A binder for this site faced a mixed chemical problem. The surface set acidic and basic side chains beside hydrophobic ones, and much of it lay in loops, where backbone groups can also serve as hydrogen-bond partners. The target was the major tropism determinant N-terminal domain-containing protein from Eubacteriales, possibly a single domain of it, and the binder was an antibody Fv.

Target sequence: MENNKTLICIRRGTKSELKEIVLQEGELGFTTDTHELYIGSDCGNLLLSKGKRKRKNSDKEKKSEGC

Starting design: VH: QVQLQESGPGLVKPSETLSLTCTVSGGSISGRNFLWGWIRQPPGKGLEWIGSINFIGITYYNPSLKSRVTISVDTSKNQFSLKMNSMTAADTAVYYCARILLEIKSGNFQPKSTYVQYWGQGTLVTVSS VL: QSALTQPPSVSGAPGQRVAISCTGSSANIGAGGDVHWYQQLPRTAPKLLIYGNSNRASGVPDRFSGSQSGTSASLVITGLQPEDEADYFCQSSGNGPRDIVFGTGTKVTVL

A model of the two together, with the target as the first chain:
Amino acid sequence: MENNKTLICIRRGTKSELKEIVLQEGELGFTTDTHELYIGSDCGNLLLSKGKRKRKNSDKEKKSEGC
Amino acid sequence: QVQLQESGPGLVKPSETLSLTCTVSGGSISGRNFLWGWIRQPPGKGLEWIGSINFIGITYYNPSLKSRVTISVDTSKNQFSLKMNSMTAADTAVYYCARILLEIKSGNFQPKSTYVQYWGQGTLVTVSS
Amino acid sequence: QSALTQPPSVSGAPGQRVAISCTGSSANIGAGGDVHWYQQLPRTAPKLLIYGNSNRASGVPDRFSGSQSGTSASLVITGLQPEDEADYFCQSSGNGPRDIVFGTGTKVTVL
Repeated sequence: MENNKTLICIRRGTKSELKEIVLQEGELGFTTDTHELYIGSDCGNLLLSKGKRKRKNSDKEKKSEGC
Repeated sequence: QVQLQESGPGLVKPSETLSLTCTVSGGSISGRNFLWGWIRQPPGKGLEWIGSINFIGITYYNPSLKSRVTISVDTSKNQFSLKMNSMTAADTAVYYCARILLEIKSGNFQPKSTYVQYWGQGTLVTVSS
Repeated sequence: QSALTQPPSVSGAPGQRVAISCTGSSANIGAGGDVHWYQQLPRTAPKLLIYGNSNRASGVPDRFSGSQSGTSASLVITGLQPEDEADYFCQSSGNGPRDIVFGTGTKVTVL
């Protein structure tokens, strides 16, 4: 009966491991040591979220750059 | 049917800098599962990996050569390059450019396997005084 | 990190079987790292022969086979042909997963 659910486990590893790859466009990656979520883009791996606690607005980046 | 072609001078004087370029045709240098590498072979001897670069410019170098090697990529020209400083007679070799495949391990960032998929024809570089 | 050790040369008559060993360490082949093989015909660039321990590259005859066990790998050529006379190199990763370490090379001579 419980056979109609799909478990999706995103690609994962340490942050130092992630720095050595470029995720596919739209592919999610989770850093198991720093608990960060990334997405692959034409500009490389973009940080989407940090675990645990929200960051203050002081972390916001400058205007986005073209790719 | 990707093809790789080395270009650059075949003769370099001692202490000078070797500069080689590899032109990629039949495919894009911007593939995410590839590294673009340089490998050399002294006459009658074995193969030595020099270093590799991915399409966004992240480099990986043989620790024994790292201090004098720079690899760069120009995706707009579909090319990547090697510079090697302080050349000596021991650096006389055939230099190959290469496409290196990163075989992805499901669920993990680290590759399952890394190997040379395609080789250029090679260019002899002689270091002579 | 050390080069992988191969015998300098092996030889055989046409139709015979030759084997080339590739000896690494517990840090590379013994840690489950894949081994790849390249054939270099005289005065030519190397080409991929075997990848992922045992998979033949496109166009490679089935008389070439690869295997891995423990800290070593082996390339076997059965039904040896004159055109198999070449240098053969094994390869694994080095300290990092993107490092490339070649074996010392083996010259195969067809008698």

Residues were numbered sequentially along each chain, without an antibody numbering scheme. All structures and outcomes here were computed, so even a plausible effect on binding remains an unmeasured prediction. Each round made a substitution in the template, the best design up to that point, and was judged against it.

## Round 1: heavy-chain N54R

Heavy-chain N54R, in CDR-H2, gave a predicted loss. The asparagine had only grazed target V22, and with arginine the complex could not be modelled reliably. A long, charged side chain may have been hard to accommodate beside the valine, but no trustworthy structure showed this. N54 stayed.

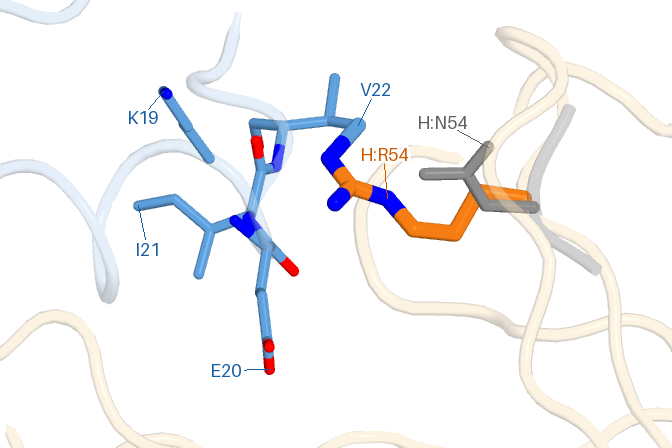
Heavy-chain N54R near target K19, E20, I21 and V22, with the old side chain in gray, the new one in orange and target residues in blue. These views use one predicted model apiece and draw its polar contacts as dashes; some don't hold up in repeat predictions, and the text doesn't count them.

## Round 2: light-chain R98I

The design with light-chain R98I, in CDR-L3, ranked lower. The arginine had lain against target E20, forming a salt bridge with its side chain and a hydrogen bond to its backbone. An isoleucine side chain can supply neither, which probably explained the result, although the variant's binding mode was uncertain. The template kept R98.

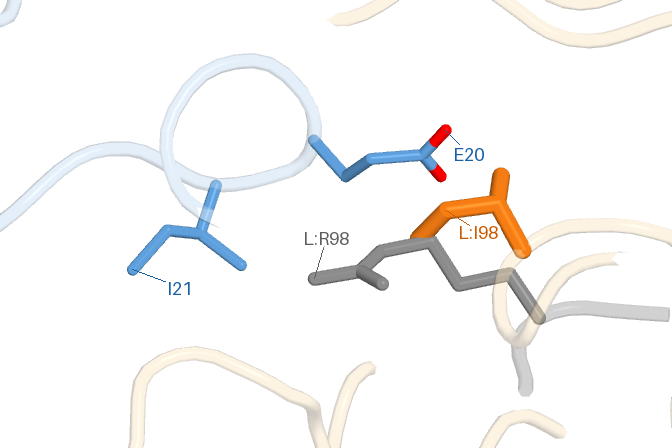
Light-chain R98I with target E20 and I21.

## Round 3: heavy-chain R32W

Heavy-chain R32W, in CDR-H1, was expected to make a weaker binder. The arginine had touched target V22, Q24 and E25, hydrogen-bonded to the backbone of L23 and S41, and paired with the charge of D42. No dependable structure emerged with tryptophan, whose broad, rigid ring may have fitted this space poorly. The substitution was dropped.

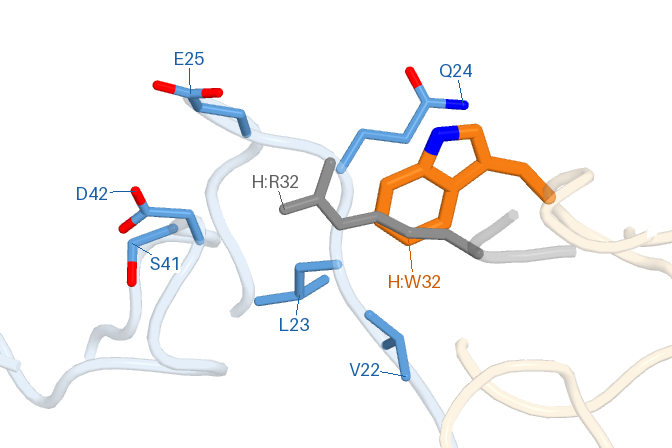
Heavy-chain R32W among target V22, L23, Q24, E25, S41 and D42.

## Round 4: heavy-chain S30R

A predicted gain followed heavy-chain S30R, also in CDR-H1. The serine had made no lasting contact, whereas arginine hydrogen-bonded to the backbone of target D42. Its reach and positive charge plausibly suited this acidic loop.

Elsewhere, heavy-chain I104 shifted from target R11 to I21, heavy-chain Y60 moved its hydrogen bond from the backbone of target E20 to the side chain, and heavy-chain F109 lost a backbone hydrogen bond to target R11. S30R entered the template.

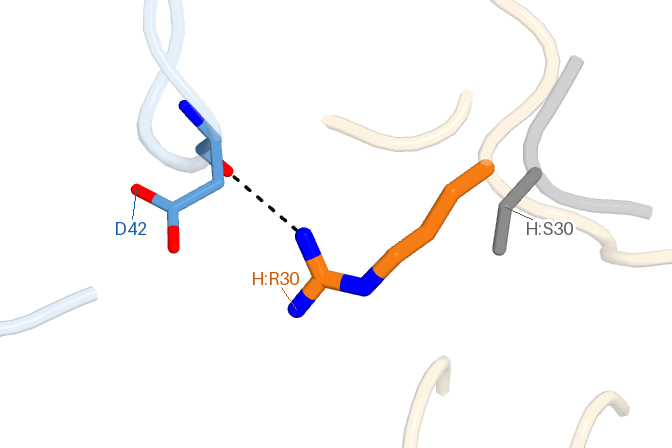
Heavy-chain S30R beside target D42.

## Round 5: heavy-chain N108S

With heavy-chain N108S, in CDR-H3, the design ranked higher. Both residues hydrogen-bonded to target R11 through their own backbone, so the direct interaction was unchanged. Heavy-chain Q110 gained contact with target E17, perhaps through a small adjustment of the loop, but the contacts offered no firm explanation. N108S was carried forward.

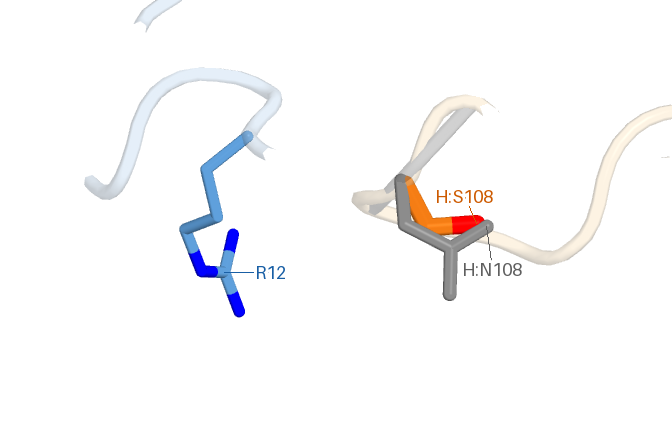
Heavy-chain N108S near target R12.

## Round 6: heavy-chain R30Y

Heavy-chain R30Y produced a predicted loss. The hydrogen bond to the backbone of target D42 disappeared, and tyrosine, like the original serine, found no consistent partner. This suggested that size alone was insufficient and that arginine's flexible, charged side chain mattered. R30 remained.

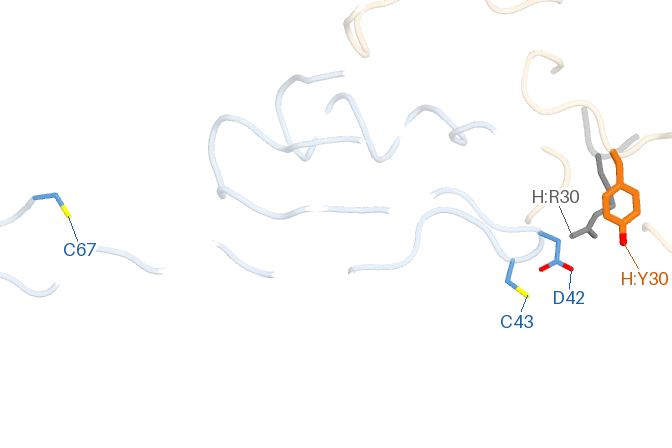
Heavy-chain R30Y with target D42, C43 and C67.

## Round 7: heavy-chain F109L

The variant carrying heavy-chain F109L, in CDR-H3, was expected to be a far weaker binder. The phenylalanine had nestled among target R11, R12, G13, E17, L18, I21, G29 and F30, where loop, helix and strand came together. With leucine, the antibody could not be placed with confidence. Leucine is also hydrophobic, so the pocket appeared to need the larger, flat aromatic ring. F109 was retained.

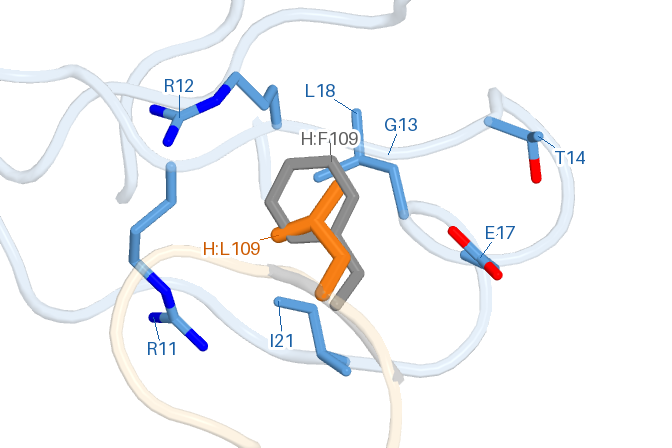
Heavy-chain F109L with target R11, R12, G13, T14, E17, L18 and I21.

## Round 8: heavy-chain R32G

Heavy-chain R32G ranked higher than the template. By then the arginine no longer formed its salt bridge with target D42, though it still touched V22, Q24 and E25 and bonded to the backbone of L23 and S41. Glycine gave these up and merely brushed V22.

Other residues gained, however. Heavy-chain N33 hydrogen-bonded to the backbone of target V22, heavy-chain F55 met target D42, and the backbone of heavy-chain K105 bonded to target R11. Removing bulk may have let the loops settle more favorably, which would also fit the tryptophan result. The template now included G32.

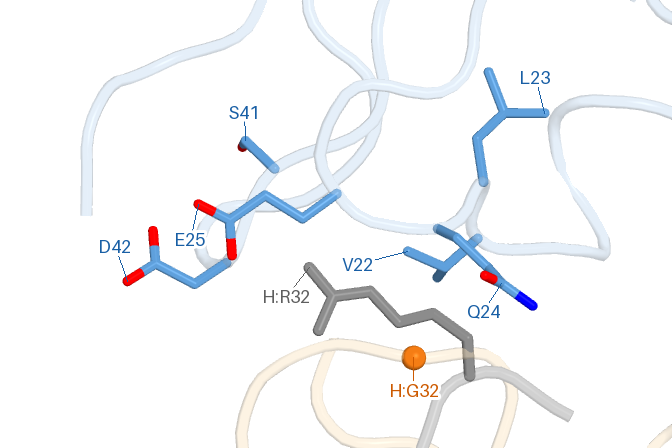
Heavy-chain R32G among target V22, L23, Q24, E25, S41 and D42.

## Round 9: heavy-chain S106D

Heavy-chain S106D, in CDR-H3, led to a predicted loss. The serine had lightly touched target R11, but aspartate formed no salt bridge or other persistent contact. Light-chain R98 gained contact with target E20, while heavy-chain F55 lost target D42, heavy-chain I56 lost target V22, and heavy-chain K105 lost its bond to target R11. The new charge apparently disturbed the fit without finding a partner, and S106 stayed.

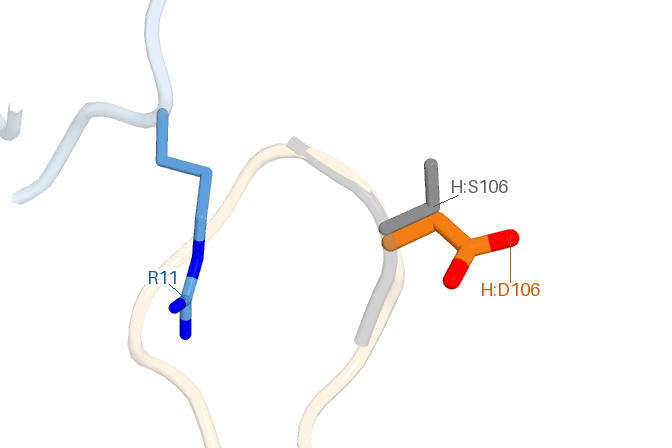
Heavy-chain S106D beside target R11.

## Round 10: heavy-chain S108Q

After heavy-chain S108Q, the design ranked far lower. The backbone hydrogen bond to target R11 survived, and heavy-chain F109 added a backbone-to-backbone bond with target R12. However, heavy-chain N33, F55 and I104 lost their respective interactions with target V22, D42 and I21. These scattered losses may have contributed, but why glutamine caused them was unclear. The template kept S108.

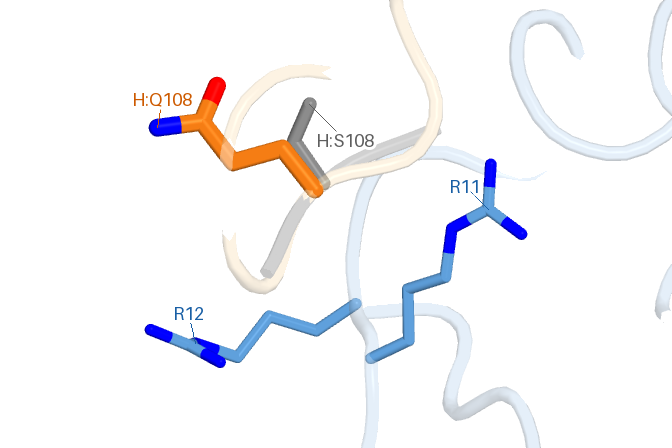
Heavy-chain S108Q with target R11 and R12.

## Round 11: heavy-chain I104L

Heavy-chain I104L, in CDR-H3, was expected to give a stronger binder. Isoleucine had rested against target I21, whereas leucine reached both I21 and R11. Heavy-chain N33 also gained close contact with target V22. Leucine branches farther from the backbone, which may have let the same hydrophobic volume span both neighbors. This design became the template.

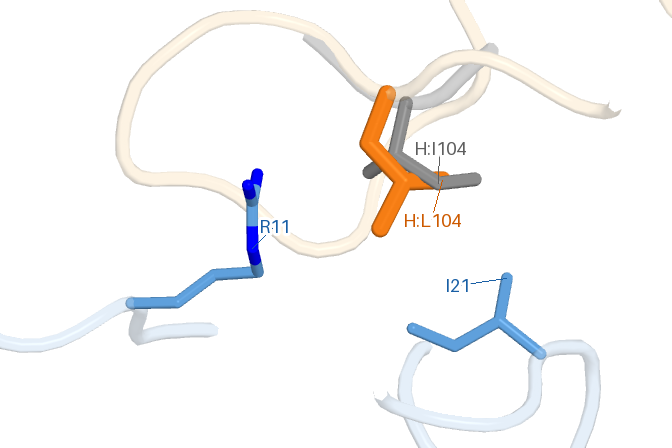
Heavy-chain I104L with target R11 and I21.

## Round 12: heavy-chain L104P

A large predicted loss came with heavy-chain L104P. Proline kept contact with target R11 but lost I21. Heavy-chain R30 also left target D42, and heavy-chain N33 left target V22. New interactions of heavy-chain G107 with target R12 and heavy-chain Q110 with target E17 did not compensate. Proline's short ring and restricted backbone probably reshaped the loop, so L104 was kept.

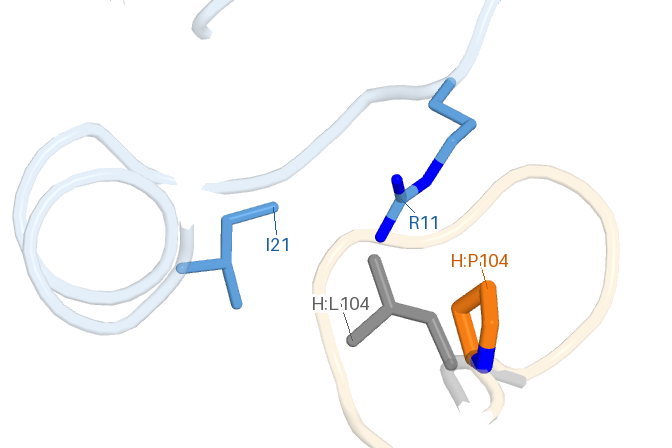
Heavy-chain L104P with target R11 and I21.

## Round 13: heavy-chain N33Q

Heavy-chain N33Q, in CDR-H1, left the ranking about the same. Asparagine had touched target V22 and hydrogen-bonded to its backbone. The longer glutamine lay against target Q24 instead, and heavy-chain Q110 gained contact with target E17. The exchange seemed roughly even, and N33 stayed.

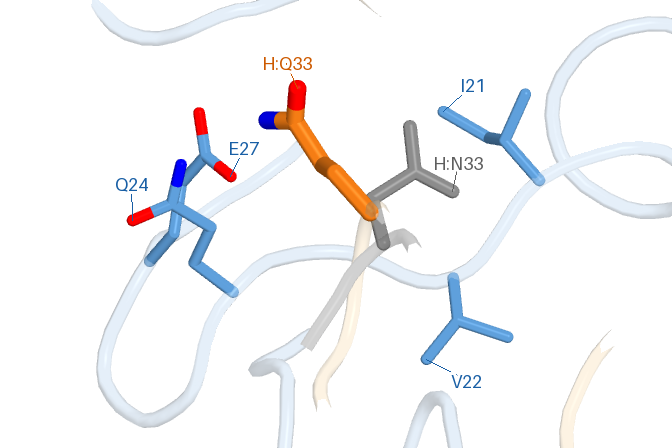
Heavy-chain N33Q near target I21, V22, Q24 and E27.

## Round 14: heavy-chain S108W

Predicted binding hardly changed with heavy-chain S108W. Tryptophan preserved the backbone hydrogen bond to target R11 and added contact with R12. Heavy-chain Y60 gained contact with target E20, while heavy-chain R30 lost target D42. Because so large a residue was tolerated, bulk alone could not explain the glutamine result. S108 remained.

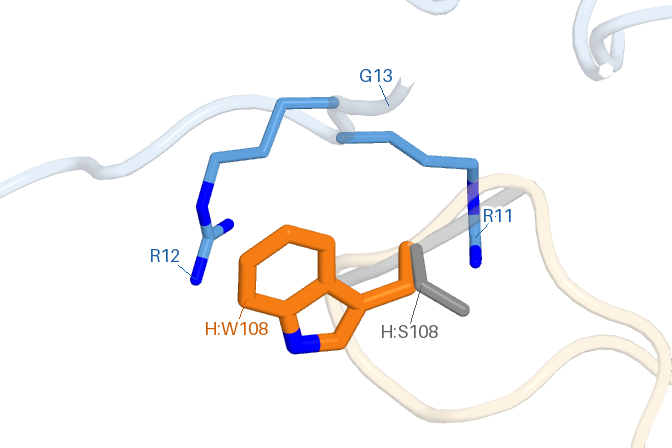
Heavy-chain S108W with target R11, R12 and G13.

## Round 15: heavy-chain Y60H

The design with heavy-chain Y60H, in CDR-H2, ranked level with the template. Tyrosine by then only skimmed target E20, and histidine did likewise. Heavy-chain I58 picked up contact with target E20, while heavy-chain R30 lost target D42. Such a peripheral position apparently accepted a smaller ring, but Y60 was left in place.

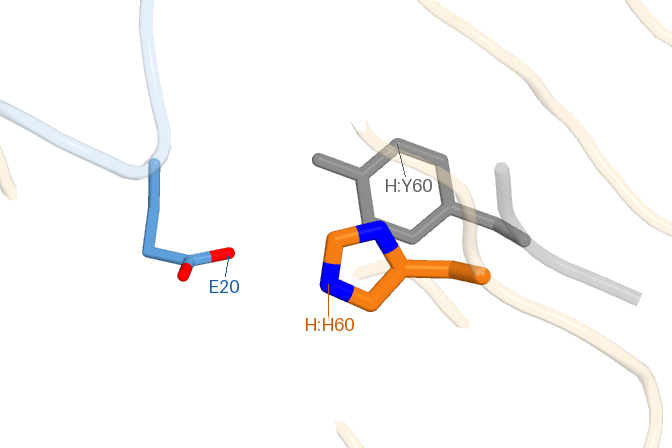
Heavy-chain Y60H beside target E20.

## Round 16: heavy-chain I56V

Heavy-chain I56V, in CDR-H2, brought no clear predicted change. Both side chains sat against target V22, and heavy-chain Y60 regained a hydrogen bond to the backbone of target E20. Isoleucine's extra carbon seemed dispensable for this hydrophobic contact. The template retained I56.

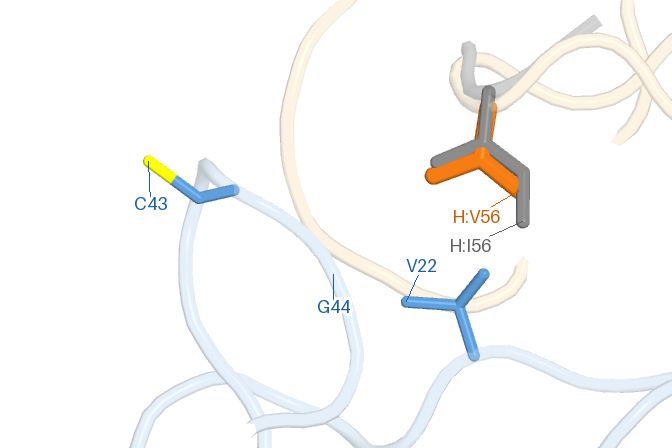
Heavy-chain I56V with target V22, C43 and G44.

## Round 17: heavy-chain Y60F

With heavy-chain Y60F, the design was expected to bind about as well as before. Phenylalanine, like tyrosine, made only glancing contact with target E20. As with histidine, this suggested that the hydroxyl contributed little in this template. The substitution was not adopted.

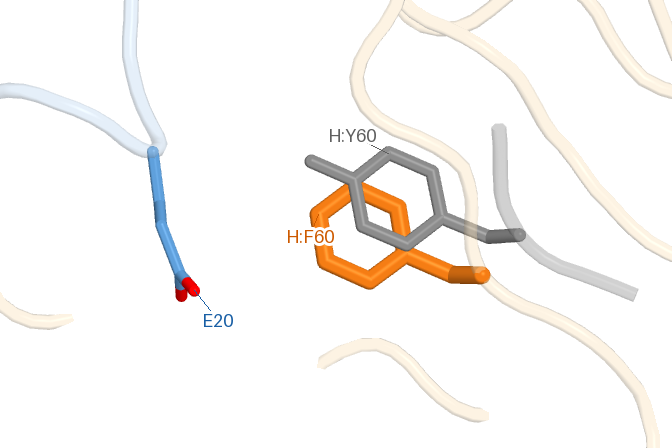
Heavy-chain Y60F beside target E20.

## What the predictions favored

The best design was the template from round 11, carrying heavy-chain S30R + R32G + I104L + N108S. It ranked far higher than the starting design, and its interface was modelled with confidence.

Final design: VH: QVQLQESGPGLVKPSETLSLTCTVSGGSIRGGNFLWGWIRQPPGKGLEWIGSINFIGITYYNPSLKSRVTISVDTSKNQFSLKMNSMTAADTAVYYCARILLELKSGSFQPKSTYVQYWGQGTLVTVSS VL: QSALTQPPSVSGAPGQRVAISCTGSSANIGAGGDVHWYQQLPRTAPKLLIYGNSNRASGVPDRFSGSQSGTSASLVITGLQPEDEADYFCQSSGNGPRDIVFGTGTKVTVL

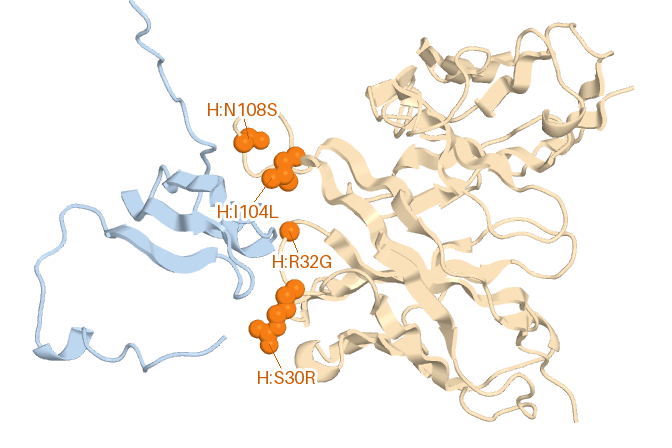
The whole final complex, with the target in pale blue, the binder in pale orange and side chains that differ from the start as orange spheres.

At the center of the interface, the predictions favored an aromatic ring at heavy-chain 109, in the pocket that included target L18, I21, L23 and F30. Leucine was preferred at heavy-chain 104, spanning target R11 and I21. The backbone of heavy-chain K105, G107 and S108 hydrogen-bonded to target R11 and R12, so loop shape probably mattered here. Serine suited heavy-chain 108, as did tryptophan.

Around this center, the predictions favored arginines near acidic residues, with heavy-chain R30 at target D42 and light-chain R98 at target E20, and glycine at heavy-chain 32. Target V22 was covered by heavy-chain N33, F55 and I56, with F55 extending to target D42, C43 and G44. Glutamine at heavy-chain 33, valine at 56, and histidine or phenylalanine at 60 were tolerated without benefit.

The predictions argued most strongly against leucine at heavy-chain 109, proline at 104 and glutamine at 108. They also discouraged tyrosine at heavy-chain 30, tryptophan at 32, isoleucine at light-chain 98, and new charges at heavy-chain 54 or 106, where no partner was established.